# A nanobody against L-rhamnose mutarotase, mutation by mutation

This site on L-rhamnose mutarotase from Paenibacillaceae poses a mixed chemical problem. Aromatic and aliphatic side chains lie among glutamates, lysines and arginines, so a binder has to cover nonpolar surface without stranding the charges beside it.

Target sequence: MAALKPDRAEEYERLHAEQPAEIAAQLRDKGFVHLDIYRSGLTLIMAWDVDPDREIEGRIVREEAEREWELRTGDCFAESWKEIPLIYKLDDHIHKAAELEVEEWGGVRED

Starting nanobody (VHH), 113 residues: QVQLQESGGGLVQAGGSLRLSCAASGNIFRILDMGWYRQAPGKEREFVAAISSKGLTMYADSVKGRFTISRDNAKNTVYLQMNSLKPEDTAVYYCASFPVPYWGQGTQVTVSS

Modelled complex:
Amino acid sequence: MAALKPDRAEEYERLHAEQPAEIAAQLRDKGFVHLDIYRSGLTLIMAWDVDPDREIEGRIVREEAEREWELRTGDCFAESWKEIPLIYKLDDHIHKAAELEVEEWGGVRED
Amino acid sequence: QVQLQESGGGLVQAGGSLRLSCAASGNIFRILDMGWYRQAPGKEREFVAAISSKGLTMYADSVKGRFTISRDNAKNTVYLQMNSLKPEDTAVYYCASFPVPYWGQGTQVTVSS
């Protein structure tokens, strides 16, 4: 969770709408399955998952894109990112659901 | 709640040395690229040094040969060794991570002439 400066909120969204391909490639190469950012007013929530099996090595990355991204996006925060608890993840429970019988709701199938 | 915490700042005379530390929490430090940035009064925040998850380093021209960035993955910590300090190095120094973009609160470094 992070908080935006009021006068930087539109710039933050513009930066992500126009994200350089190099930044997205680095996320993929580090094994990110997804990274999503949600905004409500000045509050941001980020959700992401990483899979080590998706890591890609050997890509030459221009560090200038990364540092410029960090400087521009970093300037938008009134409060920088902090971790918040994850209290439910469906995948942790799907194993026990797989043992249940599949039942249709009451009704007559048409042949 | 604090994901990155800087320490080691202070007051030092020109020509002196300081070592900054940045302790990271969480279990993804191994894949993060880490960097140091600084902001002097009345100036924009600027890049100082970075170290990739694989240990490749990069430095701003103004600090090359004087500053050394390193990381210890076992301790989830990044270091900035600052030697031959000059008054123009006076700034608040921030630790930051990529691509999960944590920023620390900053630590003041003041270099007196």

Numbering runs sequentially along each chain, not by an antibody scheme. Every structure here is a model, and every outcome is a prediction drawn from such models, not a measurement. Each candidate mutates one binder residue and is compared with the working design, the best so far.

## 1. Ile31→Ala

Ile31→Ala, in CDR1, underperforms the starting design by a wide margin in silico. Isoleucine packs against target Phe32 and Val50. Alanine keeps the backbone hydrogen bond to target Lys30 but reaches neither nonpolar partner, and binder Arg30 loses its salt bridge to target Glu55. The larger side chain probably anchors this loop.

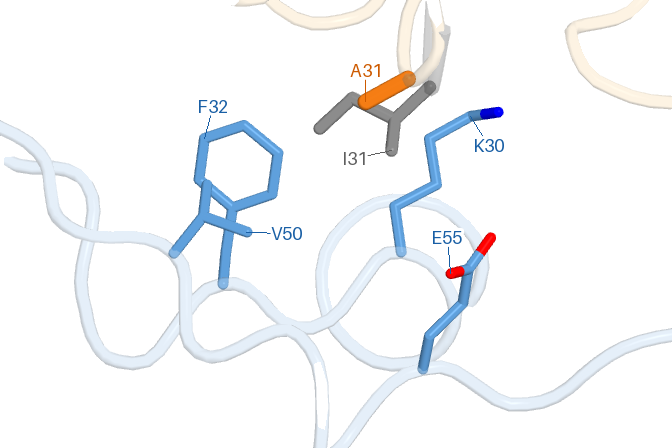
Ile31→Ala near target Lys30, Phe32, Val50 and Glu55, with the old side chain gray, the new one orange and target residues blue. These views use one predicted model apiece and draw its polar contacts as dashes; some don't hold up in repeat predictions, and the text doesn't count them.

## 2. Pro99→Phe

Pro99→Phe, in CDR3, ranks worse. Proline sits against target Leu27, Lys30 and Phe32. Phenylalanine gives up Lys30, reaches Leu35, Met46 and Trp48, and adds a backbone hydrogen bond to Glu66. The pose shifts, however, pulling binder Gln3 off target Lys82 and Glu83 and breaking the binder's Arg30 salt bridge. The ring seems to fit only by displacing the nanobody.

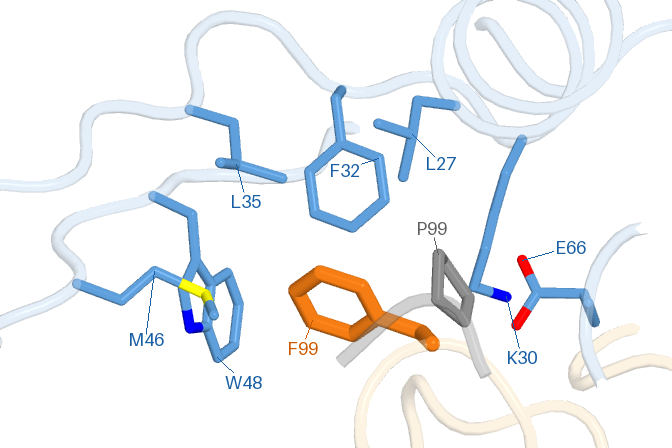
Pro99→Phe with target Leu27, Lys30, Phe32, Leu35, Met46, Trp48 and Glu66.

## 3. Ser53→Gln

With Ser53→Gln in CDR2, the candidate ranks far worse. Serine hydrogen-bonds to target Lys30. Glutamine could do so in principle and may simply be too long, but the complex is modelled too uncertainly to assign it any contacts.

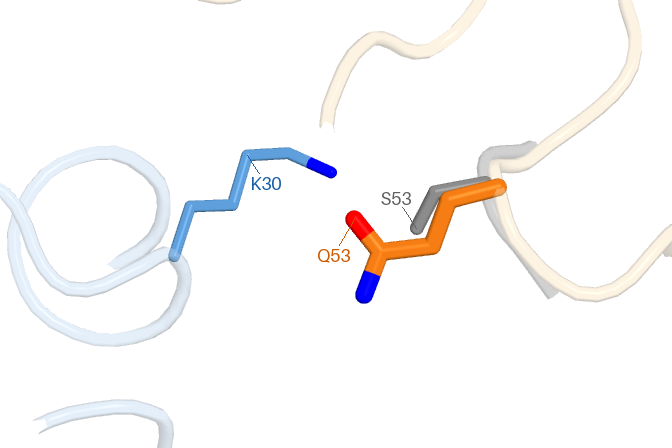
Ser53→Gln laid onto the earlier design's pose, beside target Lys30.

## 4. Met58→Asn

Met58→Asn, in CDR2, outperforms the starting design in silico. Both side chains rest against target Glu63, so the contacts do not explain the gain. A smaller, polar amide plausibly suits this charged helix better than methionine does. Asn58 enters the working design.

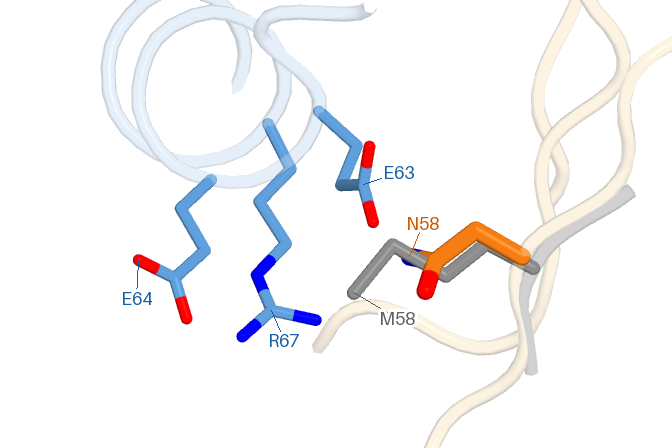
Met58→Asn with target Glu63, Glu64 and Arg67.

## 5. Asn58→Ser

Asn58→Ser leaves the ranking about level. Serine replaces packing against target Glu63 with a hydrogen bond to it. Either small polar residue appears to serve, and the working design keeps asparagine.

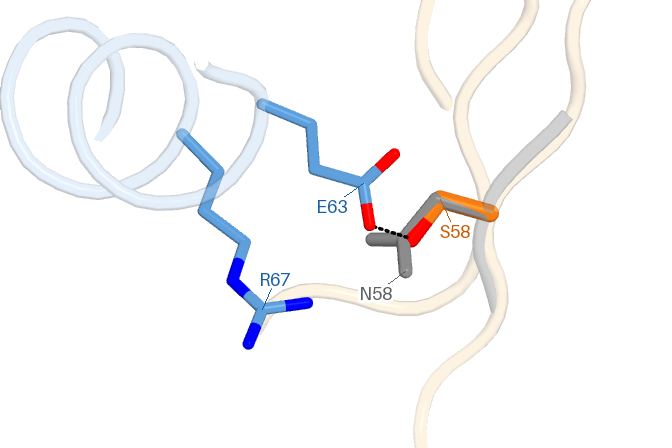
Asn58→Ser with target Glu63 and Arg67.

## 6. Pro99→Tyr

Pro99→Tyr is expected to make a much weaker binder. Tyrosine retains proline's target partners, adds Gln26, and hydrogen-bonds to Arg59 and, through the backbone, Glu66. Yet the pose moves again, separating binder Ile31 from target Phe32 and binder Gln3 from target Lys82. Both aromatic replacements suggest that proline's compact, rigid shape is worth more than added contacts.

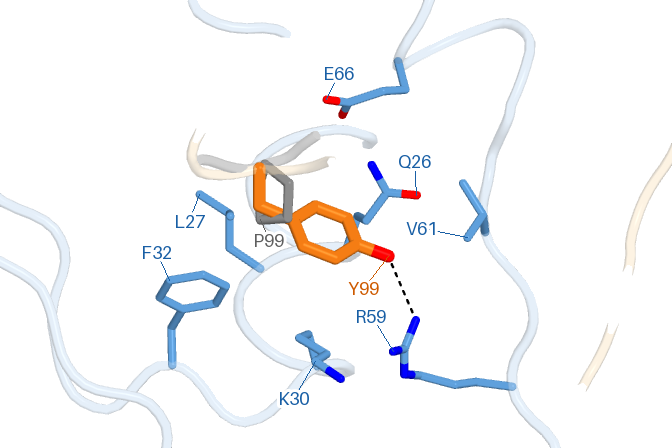
Pro99→Tyr with target Gln26, Leu27, Lys30, Phe32, Arg59, Val61 and Glu66.

## 7. Phe98→Met

In CDR3, Phe98→Met underperforms in silico. The ring lies against target Ile23, Gln26, Lys30, Glu66, Trp69 and Glu70, and methionine loses Gln26 and Lys30. Binder Tyr37 and Ser97 gain hydrogen bonds to target Glu70, but binder Pro99, Val100 and Pro101 lose target Phe32, Trp48 and Met46, respectively. The broad ring probably helps seat the whole loop.

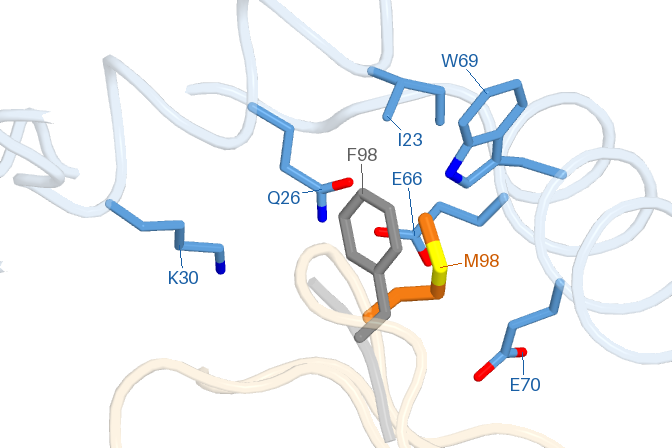
Phe98→Met with target Ile23, Gln26, Lys30, Glu66, Trp69 and Glu70.

## 8. Val100→Phe

Val100→Phe, also in CDR3, ranks far worse. Valine nestles against target Phe32 and Trp48, whereas the mutant yields no reliable binding arrangement. Phenylalanine is a chemical match for these aromatic neighbours, so size is the likelier obstacle.

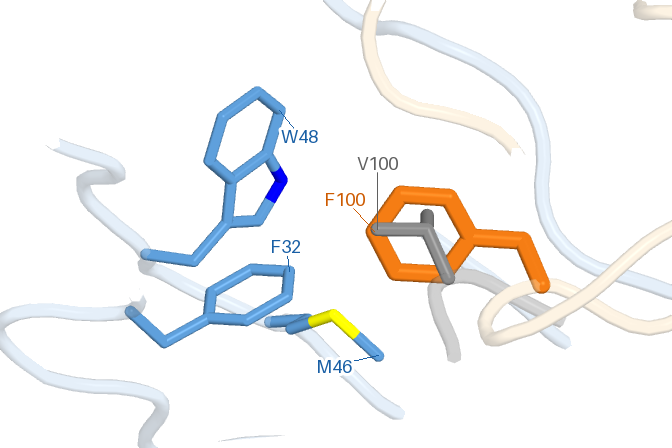
Val100→Phe with target Phe32, Met46 and Trp48.

## 9. Ser53→Thr

A much weaker binder is predicted for Ser53→Thr. Threonine keeps the hydrogen bond to target Lys30 and adds one to Glu55, but binder Asp33, Asn58 and Phe98 lose their packing against target Glu66, Glu63 and Lys30, respectively. Together with glutamine, this suggests little room for anything beyond serine, even a methyl group.

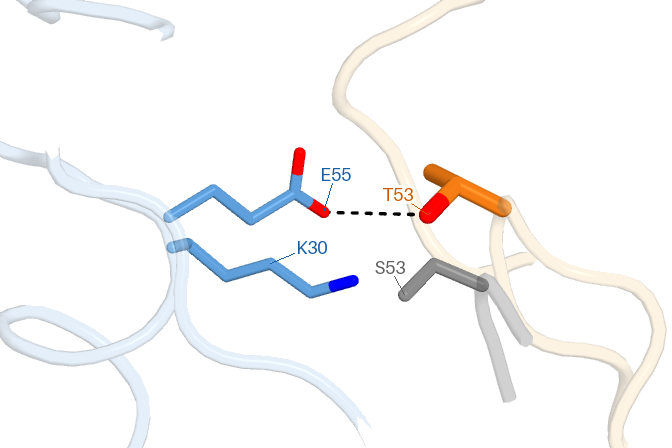
Ser53→Thr with target Lys30 and Glu55.

## 10. Arg30→Tyr

Arg30→Tyr, in CDR1, ranks about the same as the working design. The salt bridge to target Glu55 disappears, and tyrosine only grazes target Pro52. That ion pair seems to contribute little, perhaps because water competes for both charges. Arginine stays.

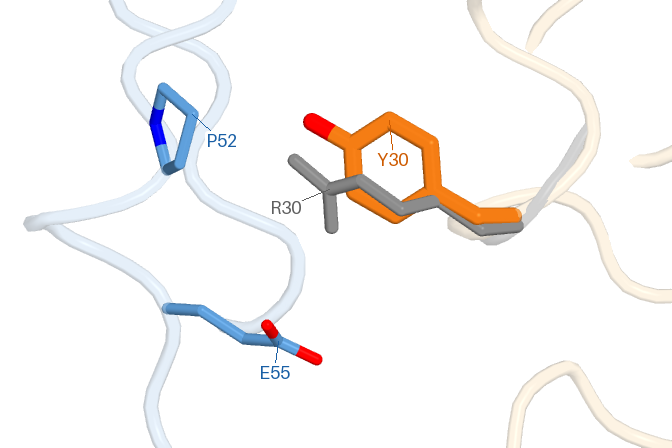
Arg30→Tyr with target Pro52 and Glu55.

## 11. Pro101→Leu

Pro101→Leu, in CDR3, underperforms severely in silico. Proline packs against target Met46 and Trp81, while the leucine variant cannot be placed with confidence. Leucine is nonpolar too, so its bulk or the loss of proline's backbone constraint may be responsible.

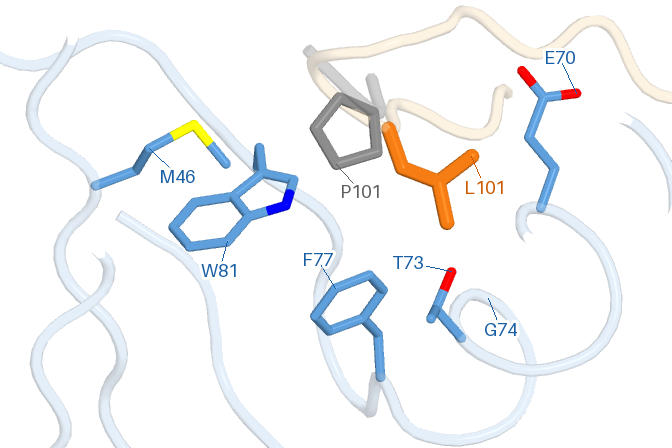
Pro101→Leu with target Met46, Glu70, Thr73, Gly74, Phe77 and Trp81.

## 12. Leu32→Asp

In CDR1, Leu32→Asp ranks far worse. Both residues merely brush target Lys30, so direct contacts do not account for the drop. Farther away, binder Gln3 leaves target Lys82 and Glu83, while binder Tyr102 picks up Lys82. Leucine may support the nanobody's own loop in a way that a carboxylate cannot.

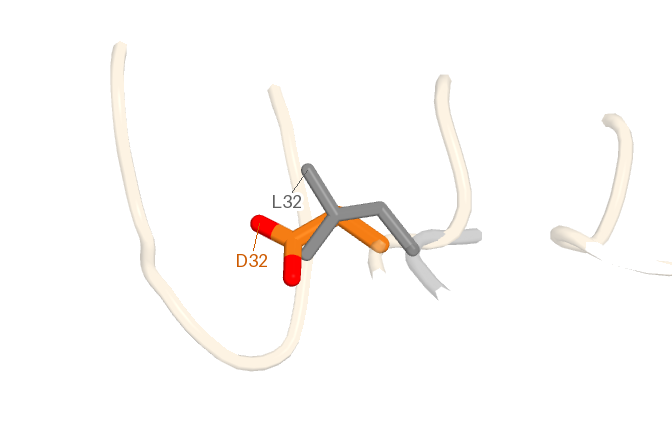
Leu32→Asp, with no target residue close enough to be drawn.

## 13. Leu32→Phe

Leu32→Phe is expected to be a weaker binder. Like leucine, the ring hardly meets target Lys30. Binder Gln3 again loses its packing, though Gln1 and Val2 gain backbone hydrogen bonds to target Glu83. The milder penalty than with aspartate fits an indirect role that depends on both nonpolar character and shape.

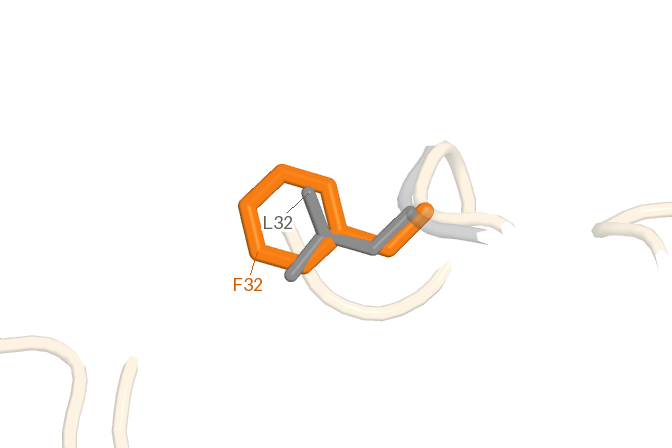
Leu32→Phe, with no target residue near enough to appear.

## 14. Pro101→Phe

With Pro101→Phe, the candidate ranks far worse. The ring abandons target Met46 and Trp81 for Trp69 and Glu70. The pose changes, and binder Asp33 and Asn58 no longer pack against target Glu66 and Glu63. As with leucine, a larger residue lacking proline's constraint seems unable to hold CDR3 in place.

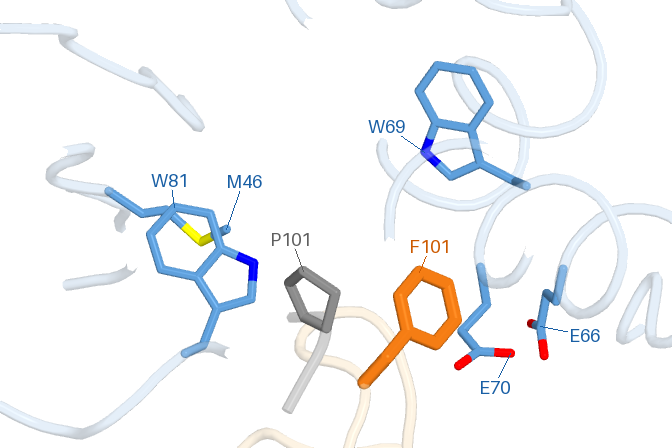
Pro101→Phe with target Met46, Glu66, Trp69, Glu70 and Trp81.

## 15. Tyr102→Phe

Tyr102→Phe, in CDR3, performs on a par with the working design in silico. Phenylalanine preserves the packing against target Trp81 and also touches Lys82. The hydroxyl appears dispensable, but removing it brings no clear gain, so tyrosine remains.

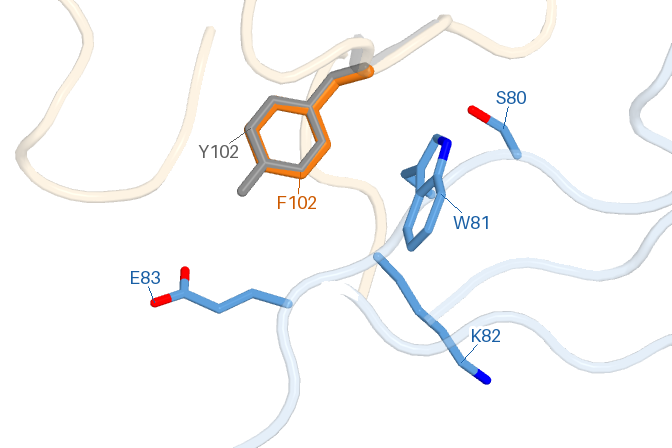
Tyr102→Phe with target Ser80, Trp81, Lys82 and Glu83.

## 16. Leu56→Thr

Leu56→Thr, in CDR2, is expected to be a stronger binder. Leucine only skims target Val61, and threonine only skims Glu63. The new contacts form nearby: binder Ser52 packs against target Val61, and binder Asn58 hydrogen-bonds to target Arg67. A smaller, polar residue may let CDR2 settle more closely. Thr56 joins Asn58 in the working design.

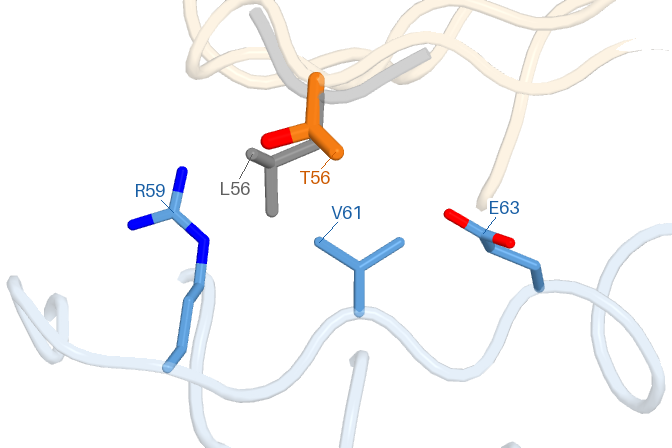
Leu56→Thr with target Arg59, Val61 and Glu63.

## 17. Tyr102→Leu

Tyr102→Leu underperforms markedly in silico. Leucine still touches target Trp81, although the hydrogen bond from binder Asn58 to target Arg67 is lost. The local contacts leave the size of the drop unexplained. Since phenylalanine is tolerated, a flat aromatic face against the tryptophan is probably what matters.

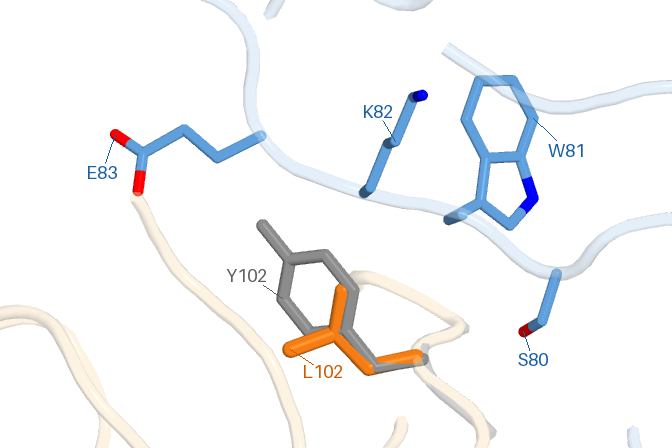
Tyr102→Leu with target Ser80, Trp81, Lys82 and Glu83.

## 18. Asp33→Ser

Asp33→Ser, in CDR1, ranks far worse. Aspartate forms a salt bridge with target Lys30 while lying against the like-charged Glu66. Serine removes that possible repulsion, but the salt bridge goes too. Binder Phe98 also loses target Lys30, and binder Ser52 and Ser53 lose target Val61 and Arg59. Despite some new contacts elsewhere, the ion pair appears worth its awkward neighbour.

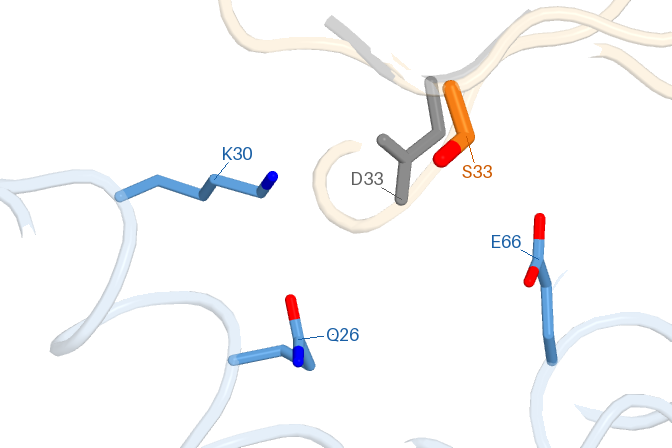
Asp33→Ser with target Gln26, Lys30 and Glu66.

## The resulting design

The best design carries Met58→Asn and Leu56→Thr. It ranks far better than the starting nanobody, and its interface is predicted with confidence.

Final sequence: QVQLQESGGGLVQAGGSLRLSCAASGNIFRILDMGWYRQAPGKEREFVAAISSKGTTNYADSVKGRFTISRDNAKNTVYLQMNSLKPEDTAVYYCASFPVPYWGQGTQVTVSS

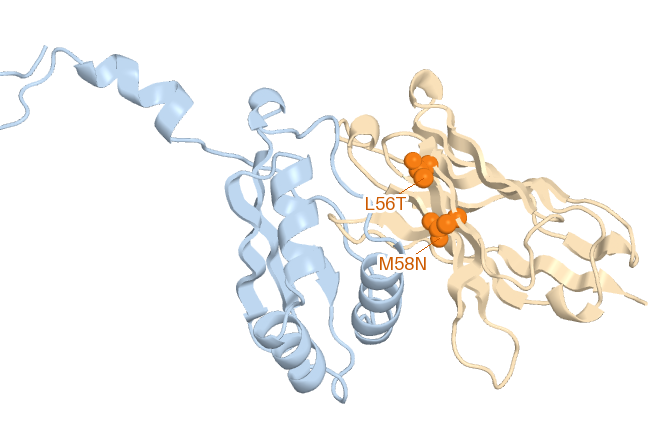
The whole final complex, with the target pale blue, the binder pale orange and the side chains that differ from the start as orange spheres.

## What this target wants from a binder

The predictions favor a closely fitted, nonpolar CDR3. Binder Phe98 supplies a broad ring against the target helices, and compact Pro99, Val100 and Pro101 cover target Leu27, Phe32, Met46, Trp48 and Trp81. Position 102 does best with an aromatic ring, tyrosine or phenylalanine, against target Trp81. In CDR1, the models prefer Ile31 against target Phe32 and Val50, and leucine at binder position 32 despite its slight contact. Framework Tyr37, Arg45, Phe47 and Trp103 also touch the target but remain untested.

Among polar contacts, the predictions favor meeting target Lys30 with the carboxylate of binder Asp33 and the small hydroxyl side chain of Ser53. The salt bridge from binder Arg30 appears optional. Near target Glu63 and Arg67, small polar residues are preferred: threonine at binder position 56, and asparagine or serine at 58.

The models argue against enlarging binder positions 53 and 99 to 101, trimming Ile31, removing the rings at 98 and 102, or neutralizing Asp33. Extra contacts at one residue are no sure predicted gain when they unseat the rest of the interface.